The target was a DUF1653 domain-containing protein from Bacillaceae.

Target sequence: MDNKKVKIYRYYKGGIYLVTGKGKQTGTNEEMVIYEDAKGNTWIEPQSTFMADIEVCGVKVPRFEHLGNFYKSN

Starting antibody Fv, numbered sequentially along each chain: VH: EVQLVQSGAEVKKPGSSVKVSCKASGYTFTSYAMHWVRQAPGQGLEWIGEILPYYELVKYNQKFKDRATLTVDKSTSTAYMELSSLRSEDTAVYYCARSDFRPDPRALDVWGQGTLVTVSS VL: DIQMTQSPSSVSASVGDRVTITCKASQSVSNYLAWYQQKPGKSPKLLIYKVGNLQSGVPSRFSDSGSGTDFTLTISSLQPEDFATYFCQQTKYSPTTFGGGTKVEIK

Predicted starting complex, target first:
């Protein structure tokens, strides 16, 4: 079994996203999160925005909810 | 109609393995997580693990990590749970169940009919 | 792992009664709490998810409340088809965990 862990997040509007990496934006030095959707598209956004809470109908929820670590199936 | 149909009951000897199938229909198989949960006779529910069929990624309850294997066949919309090194305390009804990521990624909105696995010497 | 403690383990009730079932988590699970109904020989059926969200097709006599560690399921007027075992489930943390169940029996 491949033990390489993979971080899975759920976007508050729905959908499952796979974090594939992190990096710094040149010029600003801002921490960025690199992630992939279920269709294989790659997305990049600031870690501060990715990790933020947002308000939905008066309730604070994580914008991306960490679903824990997953591993490749055999 | 959304359905999960599981394979039939099994009688196994200690030390052997069992592989239970779960055929999904009536929905897009790769758009939902598939979970496996068991219930020993007269007891509560115990989560074994989940698989994300599109990514073929798994997460196991640590209790089962070394014995359980979750797989899928996307072409037949079928999920599988294999449990090895069976013991008498593994006697239970095994369920597959799906979750919808949007409302709650772990709330199990559709369940299979269950598969009784009996482990006896 | 988050332990889910359900009480009572059983309750005897009559048709028309209000039935309340309690579920306590060993640490906060926010509002990530689901309720299931299971009849003998059948698979569980989702009633309510993420506190306050009634699953499609579930009668409005079922409701829940709570946040954090303490949760309740209420059946406002028990019907003959409601005699079953009820389970709570915390859905916030892995592994997801279930309460031990509450059997609702005819008096």
């Amino acid at each position: 079994m491949d033990n390489k862990k993979v971080k899975i997040y759920r976007y508050y509007k729905g959908g499952i996203y796979l974090v594939t990496g992190k990096g710094k934006q040149t010029g600003t030095n801002e921490e960025m999160v690199i992630y992939e959707d279920a269709k294989g598209n790659t997305w990049i956004e600031p870690q501060s925005t990715f990790m933020a809470d947002i308000e939905v109908c008066g309730v604070k929820v994580p914008r991306f909810e960490h679903l824990g670590n997953f591993y490749k199936s055999n | 109609e959304v359905q999960l149909v599981q394979s039939g009951a099994e009688v196994k000897k200690p030390g052997s393995s069992v592989k239970v199938s779960c055929k999904a229909s009536g929905y897009t198989f790769t758009s939902y997580a598939m979970h496996w949960v068991r219930q020993a006779p007269g007891q509560g529910l115990e989560w074994i693990g989940e698989i994300l069929p599109y990514y073929e990624l798994v997460k196991y309850n640590q209790k089962f990590k070394d014995r359980a294997t979750l797989t899928v066949d996307k072409s037949t919309s079928t999920a599988y749970m294999e449990l090895s090194s069976l013991r008498s305390e593994d006697t239970a009804v095994y369920y597959c169940a799906r979750s919808d990521f949007r409302p709650d990624p772990r709330a199990l909105d559709v369940w299979g009919q269950g598969t009784l696995v009996t482990v006896s010497s | 792992d988050i332990q889910m403690t359900q009480s009572p383990s059983s309750v005897s009730a009559s048709v028309g009664d209000r039935v309340t079932i309690t579920c306590k988590a060993s640490q906060s699970v926010s509002n990530y709490l689901a309720w299931y109904q299971q009849k003998p020989g059948k698979s569980p059926k989702l009633l309510i998810y993420k506190v306050g969200n009634l699953q499609s097709g579930v009668p409005s006599r079922f409701s829940d409340s709570g946040s954090g560690t303490d949760f309740t399921l209420t059946i406002s007027s028990l019907q003959p088809e409601d005699f079953a075992t009820y389970f709570c489930q915390q859905t916030k943390y892995s592994p997801t965990t279930f309460g031990g169940g509450t059997k609702v029996e005819i008096k």

All structures and binding outcomes described here were predicted by computation, and none was measured.

## Round 1: heavy-chain R102->G

Heavy-chain R102, in CDR-H3, lay against target G14 and hydrogen-bonded through its backbone to target R10. Bearing R102->G, the binder was predicted to bind more strongly, and it became the parent, the design on which further mutations were made. Glycine kept the backbone bond and gave up the G14 contact. Removing a positive charge near target R10 may have outweighed that loss.

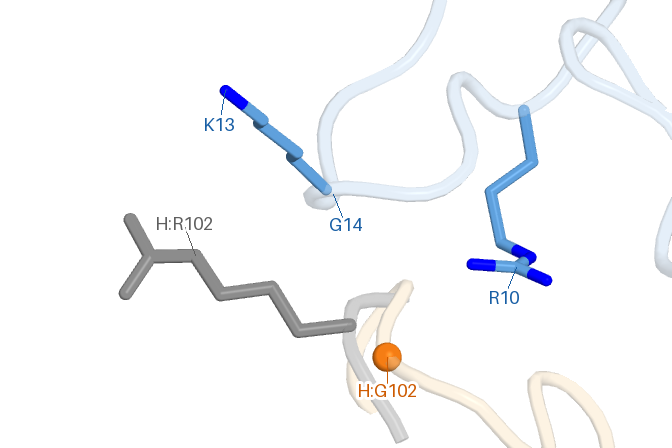
Heavy-chain R102->G, with the old side chain in gray, the new residue in orange, and target R10, K13 and G14 in blue. Only one of the repeated predictions is pictured each time, with dashes for its possible hydrogen bonds; the description keeps to bonds found in a majority of the models.

## Round 2: heavy-chain Y55->D

Heavy-chain Y55, in CDR-H2, rested on target I8, I16 and L18. Y55->D was a large regression in predicted binding, and the parent was kept. The variant could not be placed on the target with confidence. A short, charged aspartate was probably a poor substitute for a ring covering hydrophobic side chains.

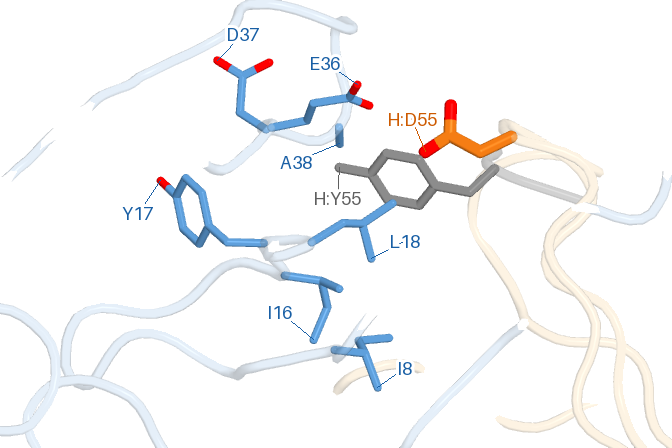
Heavy-chain Y55->D beside target I8, I16 and L18.

## Round 3: heavy-chain L57->P

Heavy-chain L57, also in CDR-H2, touched target V6, I8, F70, Y71 and K72. With L57->P, predicted binding suffered, and the mutation was dropped. No reliable binding geometry emerged. Proline restricts the backbone and may have disturbed the flanking heavy-chain E56 and V58, which formed main-chain hydrogen bonds with target S73 and Y71.

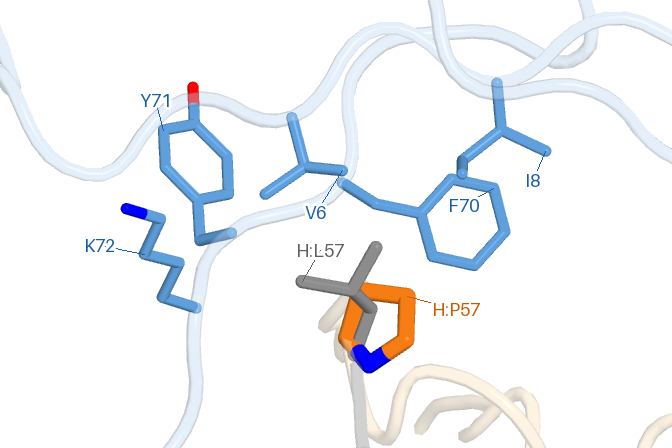
Heavy-chain L57->P among target V6, I8, F70, Y71 and K72.

## Round 4: heavy-chain L52->W, Y54->M and P105->W

In CDR-H2, heavy-chain L52 contacted target I8 and F70, while heavy-chain Y54 touched target A38 and hydrogen-bonded to its backbone. Heavy-chain P105, in CDR-H3, grazed target L67. Predicted affinity fell sharply with the three mutations, so the parent stayed. The modelled complex was too uncertain to interpret. Two tryptophans may have crowded the interface, but no single mutation could be blamed.

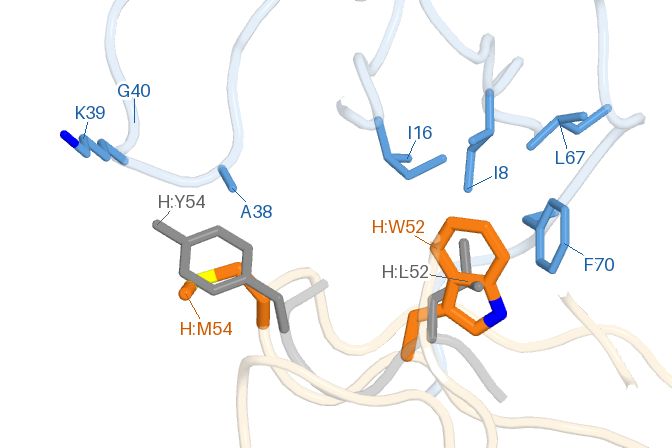
Heavy-chain L52->W and Y54->M near target I8, A38 and F70.

## Round 5: heavy-chain L52->F, P103->N and R106->F

Heavy-chain L52 sat against target I8 and F70, whereas heavy-chain P103 and R106, in CDR-H3, only brushed target R10 and L67, respectively. Carrying these mutations, the binder was predicted to bind less strongly and was set aside. Its position on the target was uncertain. As in round 4, an aromatic residue at heavy-chain position 52 may have been too bulky, although the accompanying mutations could equally have been responsible.

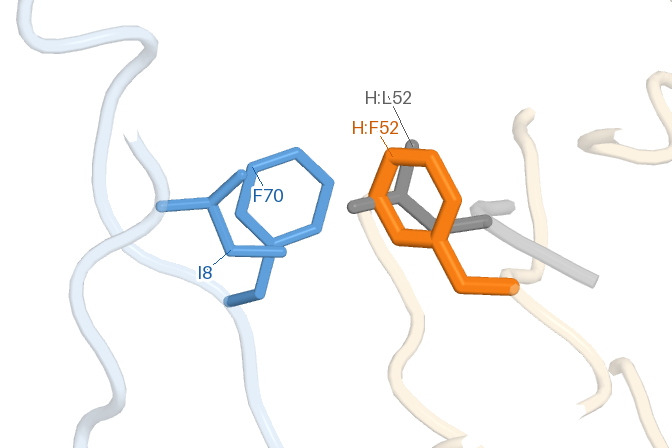
Heavy-chain L52->F beside target I8 and F70.

## Round 6: heavy-chain Y55->F

Heavy-chain Y55 still covered target I8, I16 and L18. Y55->F, which removed only the hydroxyl, improved on the parent in predicted binding and was carried forward. Phenylalanine touched the same residues, while neighbouring heavy-chain Y54 lost its hydrogen bond to the backbone of target A38. The ring apparently suited this hydrophobic patch, whereas the hydroxyl may have been costly to withdraw from water.

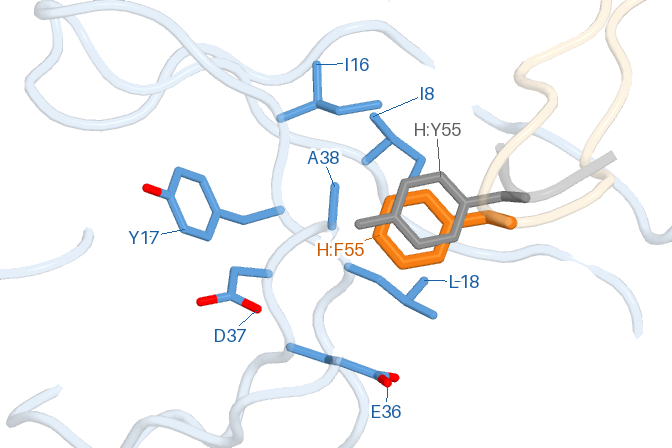
Heavy-chain Y55->F with target I8, I16, L18 and E36.

## Round 7: heavy-chain Y54->F, E56->N and P103->Q

In the new parent, heavy-chain Y54 lay on target A38 and K39 and hydrogen-bonded to the backbone of G40. Heavy-chain E56 paired backbones with target S73, and heavy-chain P103 skimmed target R10. With all three mutated, computed binding weakened, and the parent was retained.

Heavy-chain F54 touched target A38, K39 and G40 without the hydrogen bond, heavy-chain N56 added a bond to the backbone of target S73, and heavy-chain Q103 made no lasting contact. Elsewhere, heavy-chain F55 and P105 gained packing against target E36 and L67, but light-chain K50 came near the like-charged target R10. The lost bond or that repulsion may have outweighed the gains.

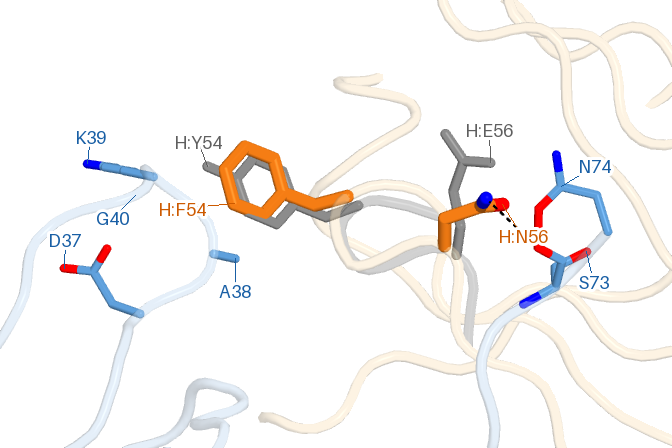
Heavy-chain Y54->F and E56->N near target A38, K39, G40 and S73.

## Round 8: heavy-chain F55->M, L57->V and P103->Y

Heavy-chain F55 covered target I8, I16 and L18, heavy-chain L57 spanned target V6, I8 and F70 to K72, and heavy-chain P103 just reached target R10. Predicted affinity went down, and the mutations were discarded. Methionine exchanged target I8 for Y17, valine lost target K72, and tyrosine made only a glancing contact with R10. Loss of the ring at heavy-chain position 55 was a plausible cause, though this round did not isolate it.

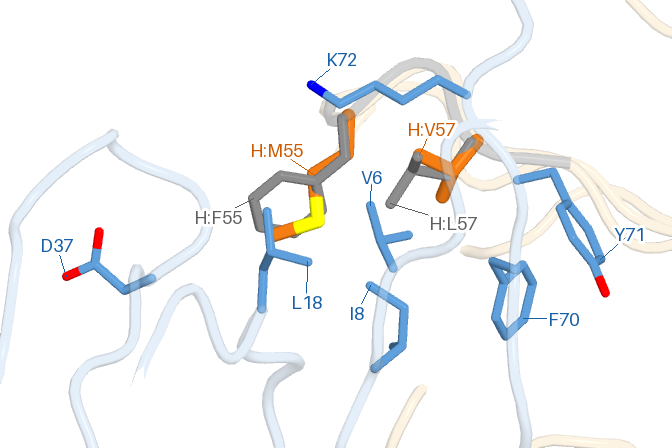
Heavy-chain F55->M and L57->V with target V6, I8, L18 and F70.

## Round 9: heavy-chain V58->N

Heavy-chain V58, in CDR-H2, paired backbones with target Y71 and leaned against Y71 and S73. Bearing V58->N, the binder was expected to bind less strongly, so valine stayed. Asparagine preserved the backbone pairing and added a hydrogen bond to target S73, but lost the packing against Y71. The new polar bond probably did not repay the lost nonpolar contact.

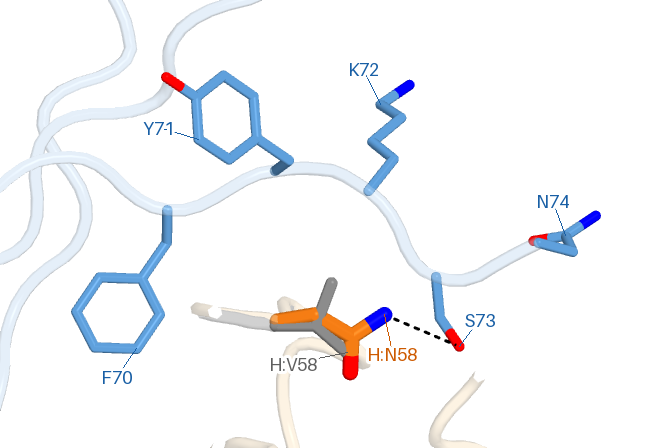
Heavy-chain V58->N alongside target Y71 and S73.

## Round 10: heavy-chain A33->F, L52->I and F55->W

Heavy-chain A33, in CDR-H1, had no consistent contact with the target. Heavy-chain L52 touched target I8 and F70, and heavy-chain F55 touched target I8, I16 and L18. Together, the mutations gave a large improvement in predicted binding, and this variant became the parent.

Heavy-chain F33 and I52 both reached target I16, with I52 retaining the leucine's contacts. Heavy-chain W55 kept the hydrophobic patch and extended to target Y17, E36, D37 and A38. It hydrogen-bonded to E36 and, through its backbone, to target K72. Heavy-chain F101 also gained a backbone pairing with target G15, and heavy-chain P105 settled against target R10 and L67. Fuller burial of target I16 and an indole able to donate a hydrogen bond probably helped, but the credit belonged to the set.

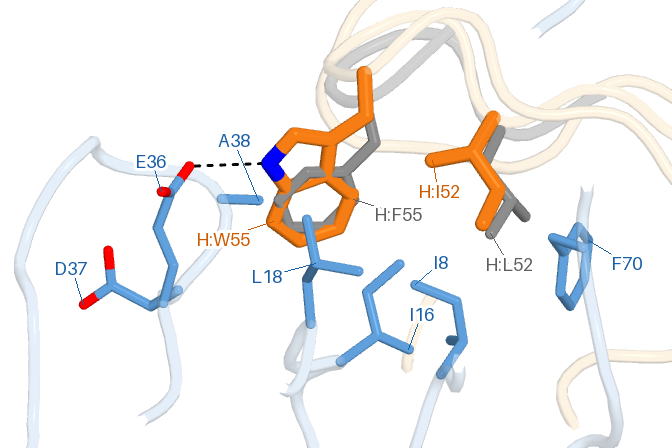
Heavy-chain F55->W and L52->I among target I8, I16, L18, E36 and F70.

## Round 11: light-chain Y32->N

Light-chain Y32, in CDR-L1, hydrogen-bonded to target E65. Predicted binding was essentially unaffected by Y32->N, and the parent was kept. The shorter asparagine made no stable contact with the target, suggesting that the bond had contributed little, perhaps because water could replace it.

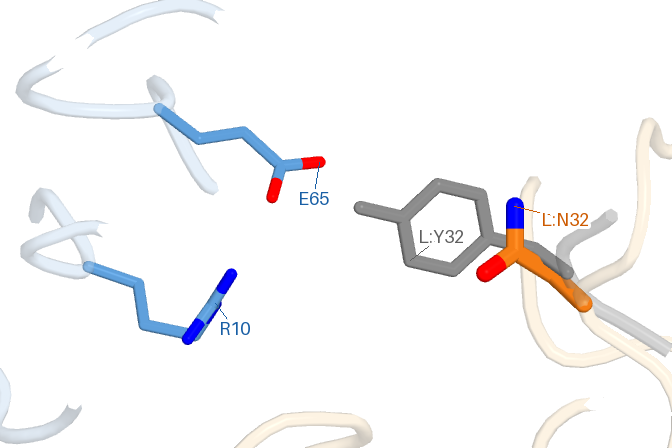
Light-chain Y32->N near target R10 and E65.

## Round 12: heavy-chain Y54->Q and P103->A, light-chain Y32->I

Heavy-chain Y54 rested on target A38 and K39 and bonded to the backbone of G40. Heavy-chain P103 grazed target R10, and light-chain Y32 bonded to target E65. Computed affinity dropped steeply with the three mutations, and none was kept.

Glutamine touched only target A38, while alanine and isoleucine made no persistent contacts. Heavy-chain F101 gained contact with target A38, but heavy-chain P105 lost its packing against target L67 and heavy-chain R106 lost its bond to that residue's backbone. Since losing the E65 bond had been tolerated in round 11, the heavy-chain mutations seemed likelier causes, although an effect of isoleucine could not be excluded.

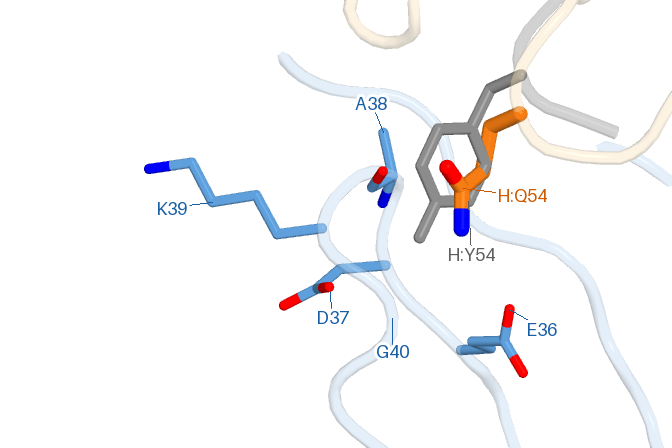
Heavy-chain Y54->Q beside target A38, K39 and G40.

## Round 13: heavy-chain F33->M

Heavy-chain F33 lay against target I16. With F33->M, the binder was predicted to bind less strongly, and phenylalanine was retained. Methionine left I16 and only brushed target F70. Heavy-chain I52 also lost I16, and the backbone bonds from heavy-chain W55 to target K72 and from heavy-chain F101 to target G15 disappeared. The rigid ring therefore seemed both to cover I16 and to brace the neighbouring loops.

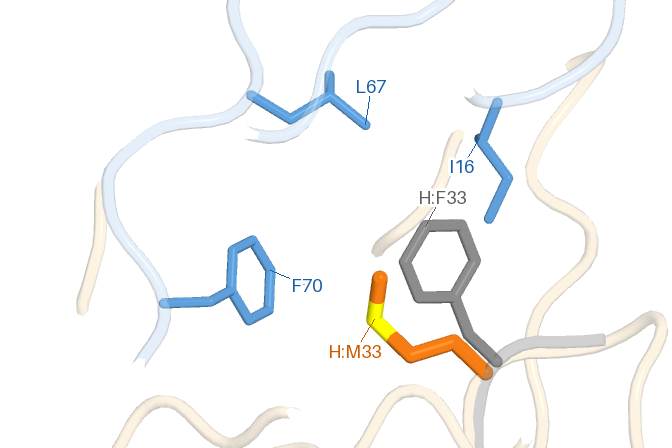
Heavy-chain F33->M with target I16, L67 and F70.

## Round 14: heavy-chain E56->N

Heavy-chain E56 met target S73 through a backbone pairing. E56->N brought no appreciable change in predicted binding and was not adopted. Asparagine kept the pairing and added both packing and another hydrogen bond to S73, apparently to little effect. This also made it a less likely cause of the decline in round 7, though the parent had since changed.

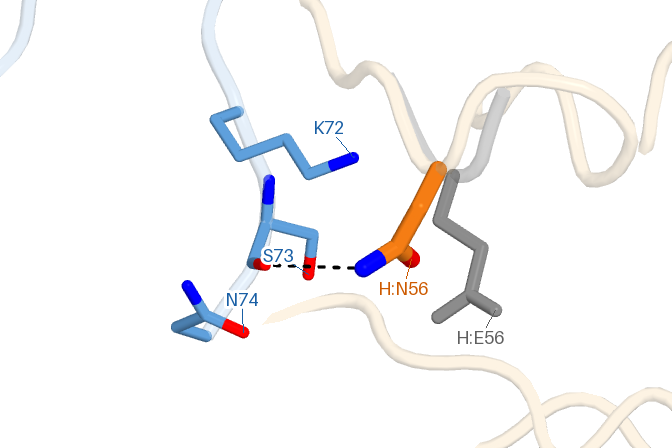
Heavy-chain E56->N next to target K72, S73 and N74.

## Round 15: heavy-chain L57->I

In this parent, heavy-chain L57 contacted target V6, I8, F70 and K72. Modelled binding was about the same with L57->I, so leucine stayed. Isoleucine held those contacts and added target Y71, while heavy-chain I52 lost target I16. The site appeared to accept either branching pattern in a hydrophobic side chain.

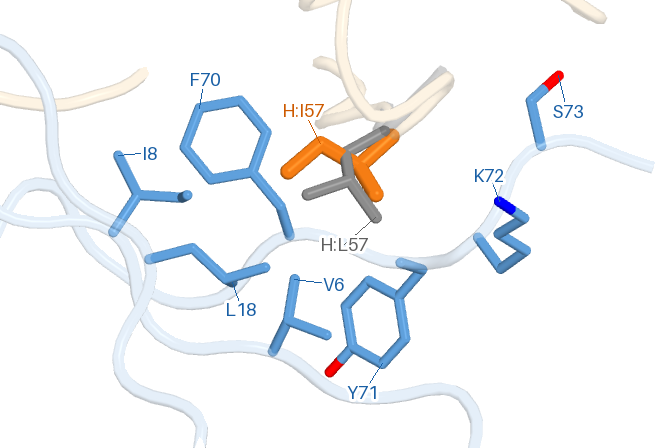
Heavy-chain L57->I among target V6, I8, F70, Y71 and K72.

## Round 16: heavy-chain L57->V

The same heavy-chain leucine, lying across target V6, I8, F70 and K72, was shortened by L57->V. Predicted affinity stayed roughly level, and the parent was kept. Valine reached those residues and target Y71. Heavy-chain I52 and V58 lost packing against target I16 and Y71, respectively, and heavy-chain R106 lost its bond to the backbone of target L67. The contacts alone did not explain why these losses were tolerated. The result suggested that the other mutations had mattered more in round 8.

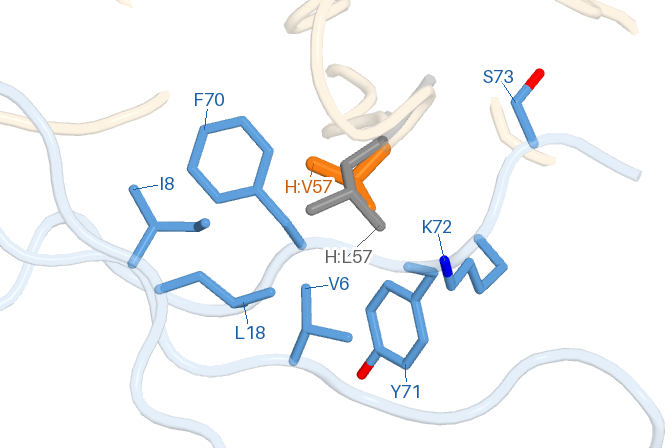
Heavy-chain L57->V with target V6, I8, F70, Y71 and K72.

## The design and its target

The best design by predicted binding was that of round 10, which ranked far above the start and carried heavy-chain A33->F, L52->I, Y55->W and R102->G.

Final sequence: VH: EVQLVQSGAEVKKPGSSVKVSCKASGYTFTSYFMHWVRQAPGQGLEWIGEIIPYWELVKYNQKFKDRATLTVDKSTSTAYMELSSLRSEDTAVYYCARSDFGPDPRALDVWGQGTLVTVSS VL: DIQMTQSPSSVSASVGDRVTITCKASQSVSNYLAWYQQKPGKSPKLLIYKVGNLQSGVPSRFSDSGSGTDFTLTISSLQPEDFATYFCQQTKYSPTTFGGGTKVEIK

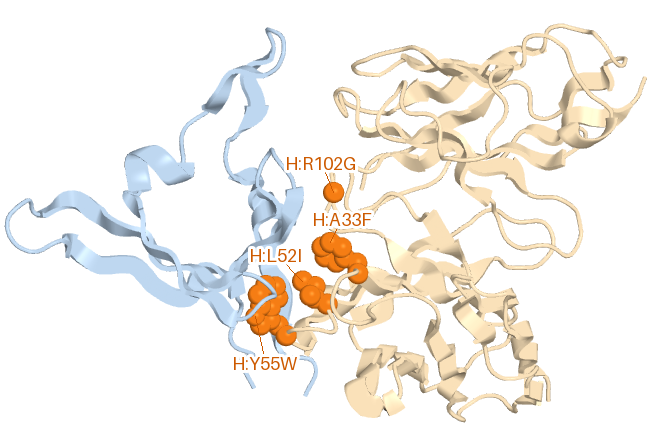
The whole final complex, with the target in pale blue, the binder in pale orange and the side chains that differ from the start as orange spheres.

The predictions favored an interface led by CDR-H2 and built over the hydrophobic strand residues I8, I16, L18 and F70 of the target. The best combination placed tryptophan at heavy-chain position 55, where it also bonded to target E36, with phenylalanine at 33 and isoleucine at 52. Heavy-chain position 57 accepted leucine, isoleucine or valine, while 58 preferred valine to asparagine and 102 preferred glycine to arginine. Backbone bonds from heavy-chain E56, V58, F101 and G102 accompanied this packing. Tyrosine appeared worth keeping at heavy-chain position 54, although it was only replaced alongside other mutations. Heavy-chain E56 and light-chain Y32 each tolerated asparagine.

In the heavy chain, the predictions argued against aspartate at 55, proline at 57, methionine at 33 and, less certainly, aromatic residues at 52. Overall, they favored close nonpolar packing with intact backbone pairing over additional side-chain hydrogen bonds to target S73.